The starting design was a 124-residue nanobody set against MtfA, a DgsA anti-repressor from Cytophagales. Its CDR1 lay across helical parts of the target, flanked by contacts from CDR2 and CDR3. All structures and binding effects described here are predictions, however plausible, and none was measured.

Target: MSTLILLGVLILAFALRKNRNFQEYLILKGWRPTLNPAEKELLQKYFEYYRQLSKRDQRLFRYKVHRFRRMTTFIPRQMDEVTDEMQVLISASAVQLTFGFQDVLLDHFENIVVYPDQFFSHAGQRYHKGEVNPAAKAIVLSWKHFVHGYAEQEGVNLGLHEMAHALQLENIIFNDEFGFMEAADLDEWQALASKEMKRMRAGNATFFRAYGATSHTEFFAVAVENFFERPKQFQDHSRSLYSCMSRLLKQDPLILLRSY

Starting nanobody: QVQLVESGGGLVQPGGSLRLSCAASGFRRIIPYFAWFRQAPGKEREGVSWLDDVFPKKTYVDSVKDRFTISRHNANNTVYLQMNMLKPEDTAIYYCAAANKVDDLTDPSEYKYWGQGTQVTVSS

A model of the two together, with the target as the first chain:
Amino acid sequence: MSTLILLGVLILAFALRKNRNFQEYLILKGWRPTLNPAEKELLQKYFEYYRQLSKRDQRLFRYKVHRFRRMTTFIPRQMDEVTDEMQVLISASAVQLTFGFQDVLLDHFENIVVYPDQFFSHAGQRYHKGEVNPAAKAIVLSWKHFVHGYAEQEGVNLGLHEMAHALQLENIIFNDEFGFMEAADLDEWQALASKEMKRMRAGNATFFRAYGATSHTEFFAVAVENFFERPKQFQDHSRSLYSCMSRLLKQDPLILLRSY
Amino acid sequence: QVQLVESGGGLVQPGGSLRLSCAASGFRRIIPYFAWFRQAPGKEREGVSWLDDVFPKKTYVDSVKDRFTISRHNANNTVYLQMNMLKPEDTAIYYCAAANKVDDLTDPSEYKYWGQGTQVTVSS
């Protein structure tokens, strides 16, 4: 094969690697590694977001969960192991948050530390249910409270909360000027969030739990919890906040999920 | 709409066996906590057995330990209580309870969903 033909093949292969339709074709044809049947059953049994996806999107979701899990180190604390169930379901929460992006993972956060229950945070000098530590490249979760967050849909979801913190940091750490979230949408979000947080602190808005008014980073995480857990109620509360979050995350649960 | 329905109760002689079942419907998600409670005539409701699927564990009150077994159907929200070596003091209405989250597994106030109960009578 001539040097020009080989170079042309390499350039095409690189371009196809970034083409969303081609990559999705490979996944749907079963040419990419994905979750095994037992791991697939964990999602079917325990993960409502996955169940509500189309069959096509379920195949894409399984691939992304498998990929995230392979790129992440799970570290047990005060427990013997982080089981396959825990790894799959925690990975699914990260993929749920990032599902609208073609190629976004939480690459900075190499480690997920899992406690059985709440844990003492040396940084905060108090017990926490979750924590994101960018210096340690770690997301820290209580498994008990992770399960509680996914068992009910009341707008409190520890997994999504901490993954939202990790996503915001990933957007800043990876590209301090040009992240994967559109700058205009981030500016609009900050303006809308400031108005909502002001109303919350004044007692004039109660949809989002009060903790979300403590900082912009906490507001984003609380909003993410409600975007996925109470999307209709969120939209009814504020169409502008809902629409802005949908653009930031590149997904709309009210369209994507079959129950809506 | 969420519903718990118990079945399998009845009359049995001392030393006999019964298998109670609790079918949970209207849940969109697998329920991580189930419990069986019972109430004998003139007595307060008491816990019998608890199922924790967060860290898989089965717990029993001392009076039924080694005689009763709680279990779960592997594909759905159906829970069983196998009751062996039944005694007259096991006579009660048995209630199934479920929760999406608990801090104290044994506290009945933490269980949001309750069945209507099924009568178990142990007499000769």

Numbering is sequential along each chain, without an antibody scheme. The binder's Arg28 and Arg29 lay against the target's Glu48, while its Pro32, Tyr33, Val54 and Phe55 covered the helix running from Trp143 to Ala151. In CDR3, Lys101 and Asp103 formed salt bridges with the target's Glu152 and Lys144, respectively. Each step edited the binder's parent sequence, meaning the best design so far.

When Phe27Tyr, Asp53Glu and Val102Ala were introduced, predicted binding was essentially unchanged. Positions 27 and 53 made no lasting contact before or after, and 102 only grazed the target's Lys144 and His148. The binder's Asn100 gained a hydrogen bond to the target's Ala151 backbone, while Ile30 lost touch with the target's Lys45. The parent sequence stayed.

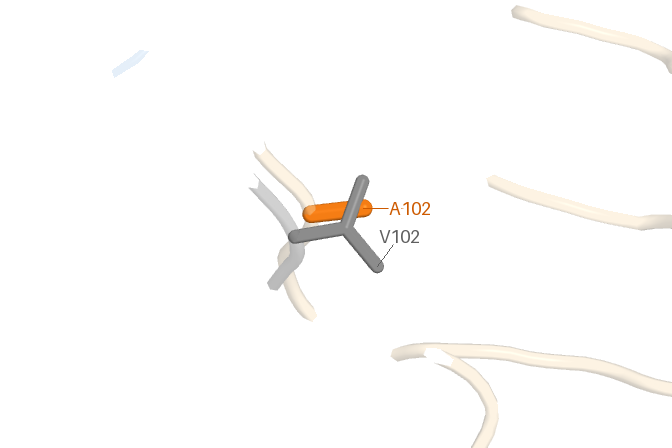
Val102Ala, with no target residue near enough to draw; close-ups show old side chains in gray, new ones in orange and target residues in blue. Here and below, any dashes link polar atoms that lie close in one sampled model; only those that persist from model to model count as bonds in the text.

Modelled engagement of the target by the Arg29Asn and Lys101Gln variant waned. Arg29 had reached the target's Glu48, Tyr150, Ala151 and Gln153, and Lys101 had paired with Glu152. The variant could not be placed reliably, but losing positive charges beside acidic residues was a plausible cause.

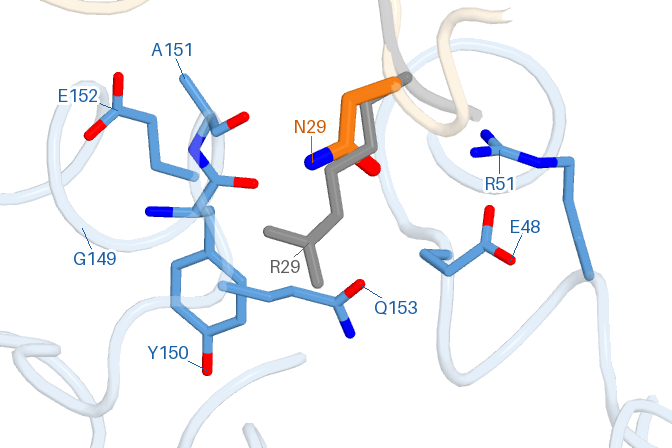
Arg29Asn, laid onto the parent's pose near target Glu48, Tyr150, Ala151 and Gln153.

With Arg28Tyr and Tyr33Arg, the computed verdict was worse binding. Tyrosine could not reproduce Arg28's salt bridge to the target's Glu48, and arginine lacked the ring that Tyr33 had rested against the target's His148. No dependable pose emerged, and either edit could have been responsible.

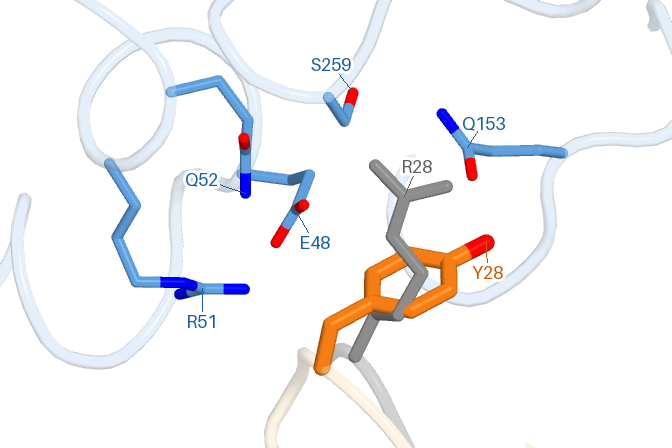
Arg28Tyr, laid onto the parent's pose near target Glu48, Arg51 and Ser259.

Introducing Arg28Trp, Phe55Gln and Asn100Asp decreased predicted affinity. These edits removed the charge facing the target's Glu48, took a ring away from its Met86, Pro116 and Trp143, and put an acid beside its Glu152. Each could have hurt, though the variant's placement was uncertain.

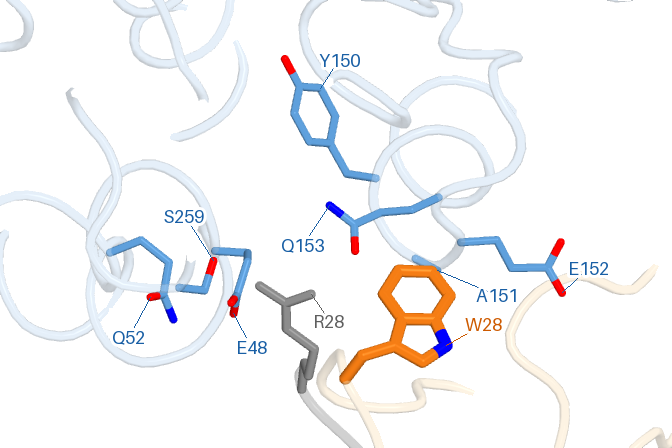
Arg28Trp, laid onto the parent's pose near target Glu48, Gln153 and Ser259.

For Tyr33Asn with Lys112Thr, the prediction was that binding went down. Tyr33 had offered the target's His148 both a ring and a hydrogen bond, whereas Lys112 had only brushed its Glu154. That suggested the tyrosine was the greater loss, but the edits were not separated and the pose was unresolved.

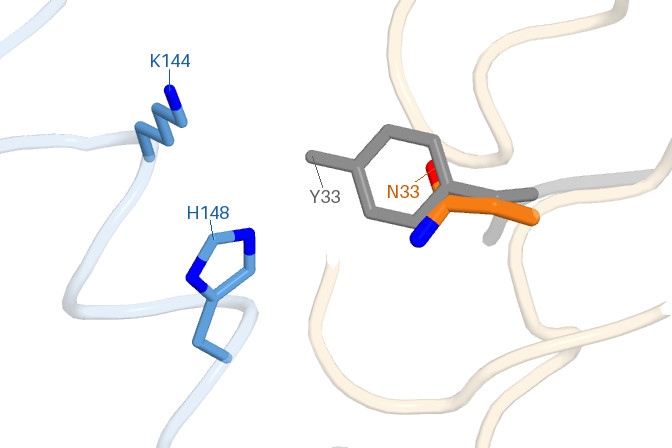
Tyr33Asn, laid onto the parent's pose near target Lys144 and His148.

The variant carrying Asp53Glu, Pro56Ser and Val102Ala was predicted to be a stronger binder. None of these positions made substantial contact before or after. Elsewhere, Phe55 settled against the target's Lys144 and Asn100 hydrogen-bonded to its Ala151 backbone, while Arg28 and Arg29 lost some packing. Replacing proline may have let CDR2 adjust, although that edit was never tested alone. This became the parent sequence.

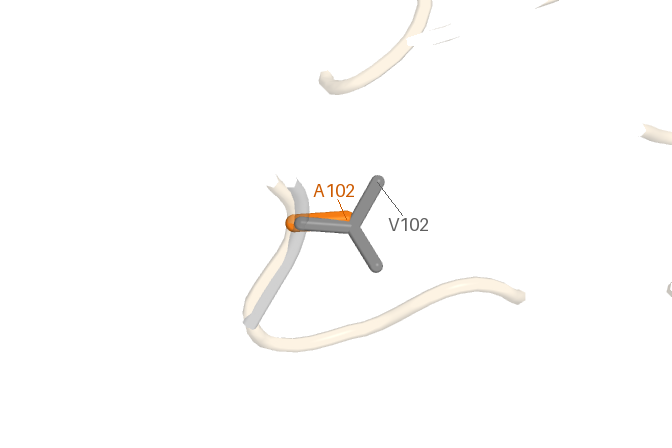
Val102Ala, with no target residue close enough to draw.

When Leu105Val and Pro108Glu were introduced, computed binding stayed about the same. Both CDR3 positions remained clear of the target, which probably explained their tolerance. Neither edit was kept.

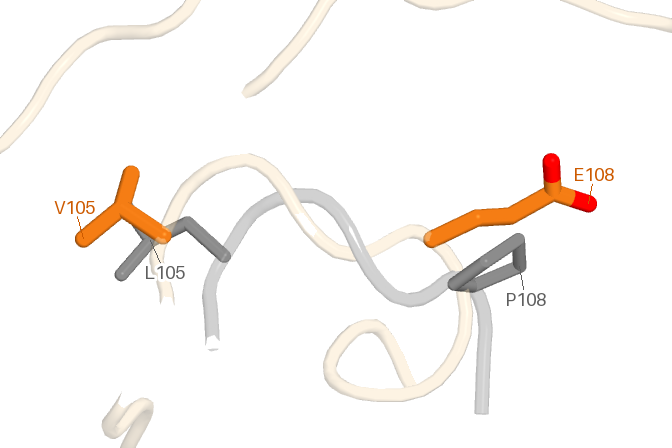
Leu105Val and Pro108Glu, with no target residue close enough to draw.

Predicted engagement by the Phe27Tyr and Asn100Ala variant intensified greatly. Ala100 still sat against the target's Ala151 and Glu152, but gave up asparagine's hydrogen bond to the Ala151 backbone. Tyr27 now bonded to that backbone and leaned on Ala151 and Gln153, where phenylalanine had made no lasting contact. Arg28 regained its packing against the target's Glu48, and Arg29 gained a salt bridge to its Glu229.

Tyr27 had made no such contacts in the first step, when Asn100 was present. One reading was that the smaller alanine freed the site for tyrosine's hydroxyl. Both edits entered the parent sequence.

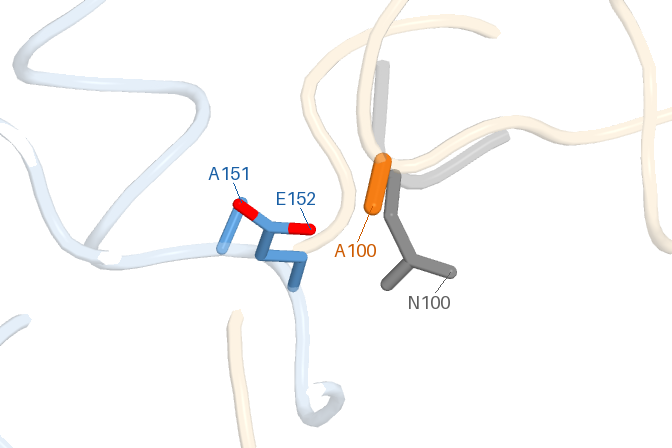
Asn100Ala beside target Ala151 and Glu152.

The computed verdict on Ala100Val was steady binding. Valine touched the same target residues, Ala151 and Glu152, suggesting room for a slightly larger nonpolar group but no reward for it. Alanine stayed.

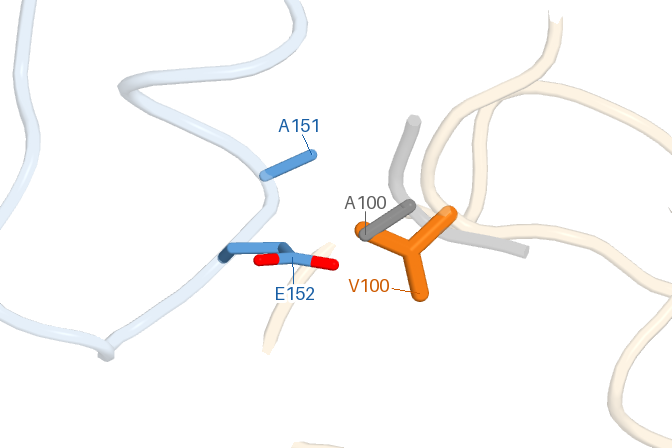
Ala100Val beside target Ala151 and Glu152.

Introducing Val54Trp and Ala100Asn sharply decreased predicted affinity. Val54 had nestled against the target's Lys144 and Val147, with its backbone hydrogen-bonded to Trp143. Tryptophan may have been too bulky there, and Asn100 may have competed with Tyr27, but no reliable pose was available to check either idea.

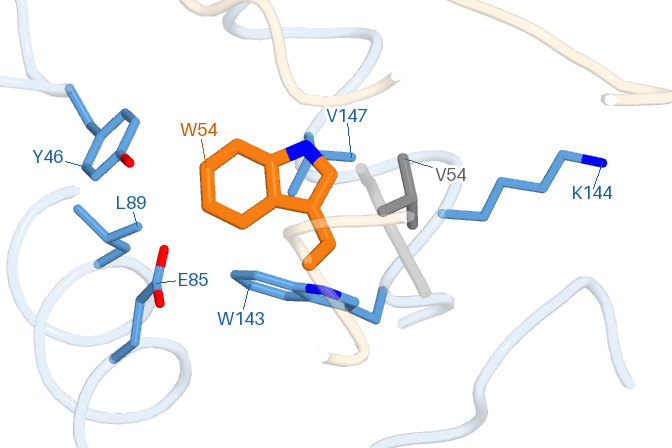
Val54Trp among target Tyr46, Trp143, Lys144 and Val147.

For Phe55Gly, modelled binding fell steeply. The CDR2 ring had covered the target's Pro116 and Lys144, and without it the binder had no convincing placement. This lone edit showed that Phe55 mattered, probably by burying nonpolar surface, although glycine could also have loosened the loop.

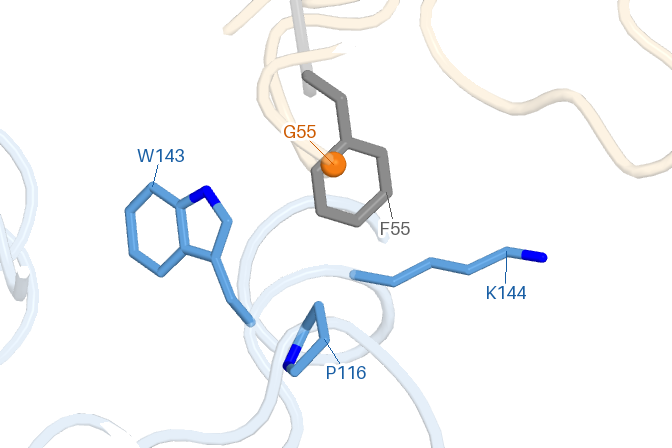
Phe55Gly near target Pro116, Trp143 and Lys144.

With Tyr27Phe, Phe34Met and Val54Ile, the variant was predicted to be a far weaker binder. It lacked the hydroxyl that had reached the target's Ala151 and carried more bulk beside its Lys144 and Val147. Phe34 had made no lasting contact, though replacing it might have disturbed the fold. The pose was uncertain and the blame could not be divided.

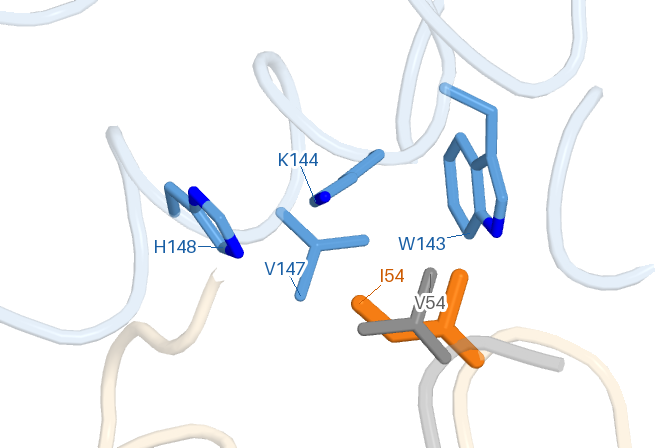
Val54Ile near target Trp143, Lys144, Val147 and His148.

When Tyr27Ser and Phe55His were introduced, predicted binding was greatly weakened. Serine was probably too short to reach the target's Ala151, and histidine offered a smaller, more polar ring to its Pro116 and Lys144. Both explanations remained tentative without a trustworthy pose.

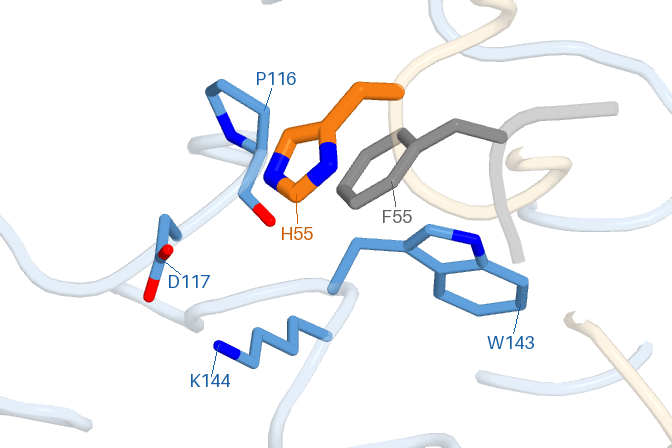
Phe55His near target Pro116, Trp143 and Lys144.

Computed engagement by the Ile31Leu variant strengthened. Neither side chain at this CDR1 position held a contact with the target, so the contacts did not explain the gain, though a subtle change in loop shape was possible. Leu31 joined the parent sequence.

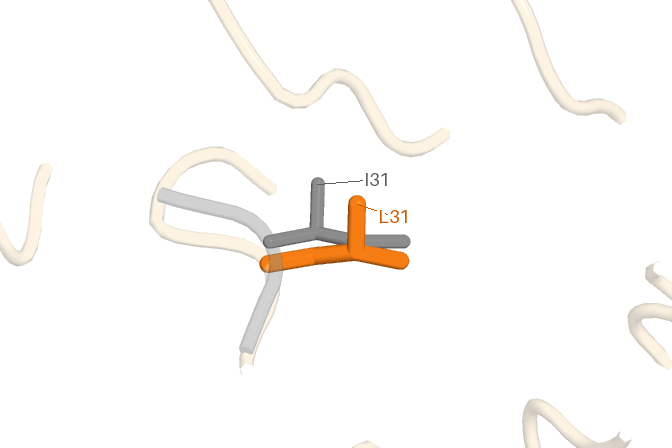
Ile31Leu, with no target residue close enough to draw.

The predicted verdict on Phe55Pro with Ala102Leu was much worse binding. Proline removed the aromatic cover over the target's Pro116 and Lys144 and constrained the backbone, while leucine added bulk near its Lys144 and His148. The variant could not be positioned reliably, but the result echoed the earlier loss of Phe55.

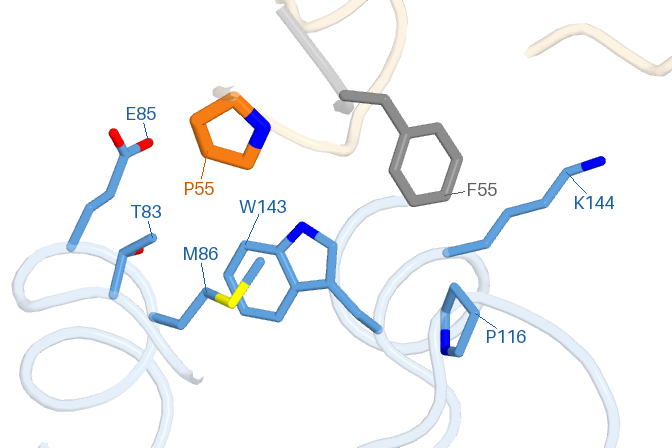
Phe55Pro near target Met86, Pro116, Trp143 and Lys144.

Introducing Asp103Ile decreased expected affinity. Aspartate had formed a salt bridge with the target's Lys144, which isoleucine merely skimmed. As the only edit, it pointed to the value of a negative charge here.

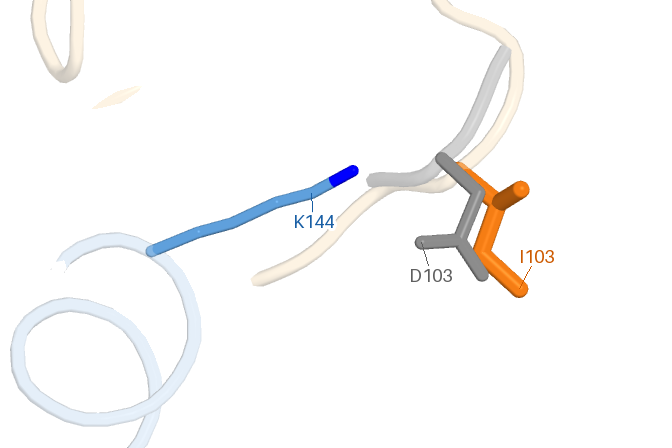
Asp103Ile beside target Lys144.

For Tyr27Phe, Ala100Asn and Ala102Val together, predicted binding was sharply down. Phe27 lost tyrosine's contacts with the target's Ala151 and Gln153, and Asn100 reclaimed the Ala151 backbone. Val102 gained a backbone hydrogen bond to the target's Lys144, but Lys112 lost a salt bridge to its Glu154. The reversal supported the value of pairing Tyr27 with Ala100, without isolating either.

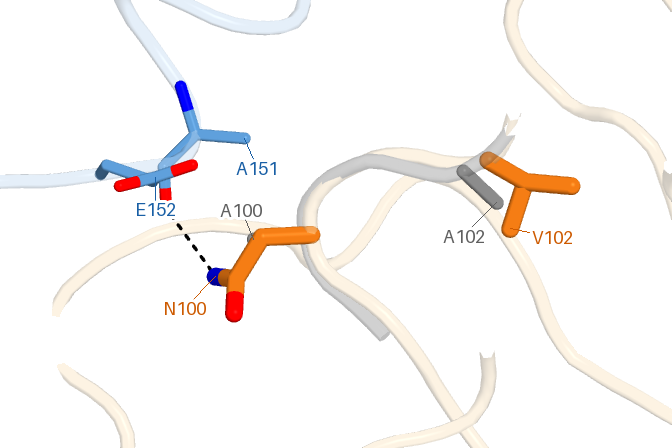
Ala100Asn and Ala102Val, with target Ala151 and Glu152.

The best design overall was the parent sequence established by Ile31Leu. It carried Phe27Tyr, Ile31Leu, Asp53Glu, Pro56Ser, Asn100Ala and Val102Ala, had a confidently modelled interface, and was predicted to bind far better than the start.

Final nanobody: QVQLVESGGGLVQPGGSLRLSCAASGYRRILPYFAWFRQAPGKEREGVSWLDEVFSKKTYVDSVKDRFTISRHNANNTVYLQMNMLKPEDTAIYYCAAAAKADDLTDPSEYKYWGQGTQVTVSS

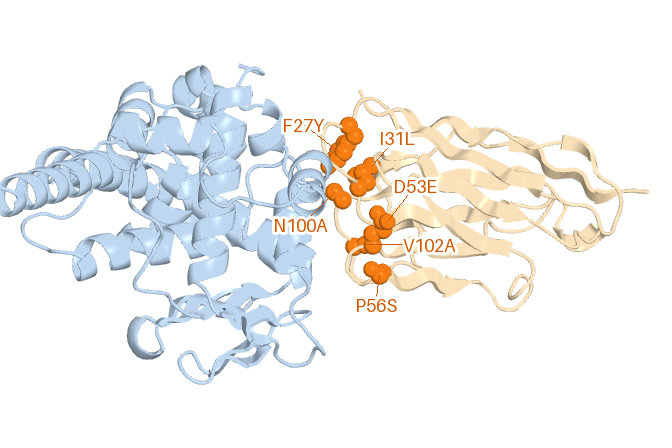
The final complex, with the target pale blue, the binder pale orange and side chains that differ from the start as orange spheres.

Against this target, the predictions favored a nonpolar core bordered by complementary charges. The clearest needs were phenylalanine at binder position 55, over the target's Pro116 and Lys144, and an acid at 103, facing Lys144. Tyrosine at 27, reaching the target's Ala151 backbone, did best with alanine or valine at 100. Leucine was preferred to isoleucine at 31.

Evidence from combined edits also favored keeping the binder's Arg28 and Arg29 near the target's Glu48 and Glu229, Lys101 against Glu152, Tyr33 on His148 and a compact Val54 beside Val147. The predictions argued against stripping these charges or rings, enlarging position 54, or restoring asparagine at 100 once Tyr27 was engaged.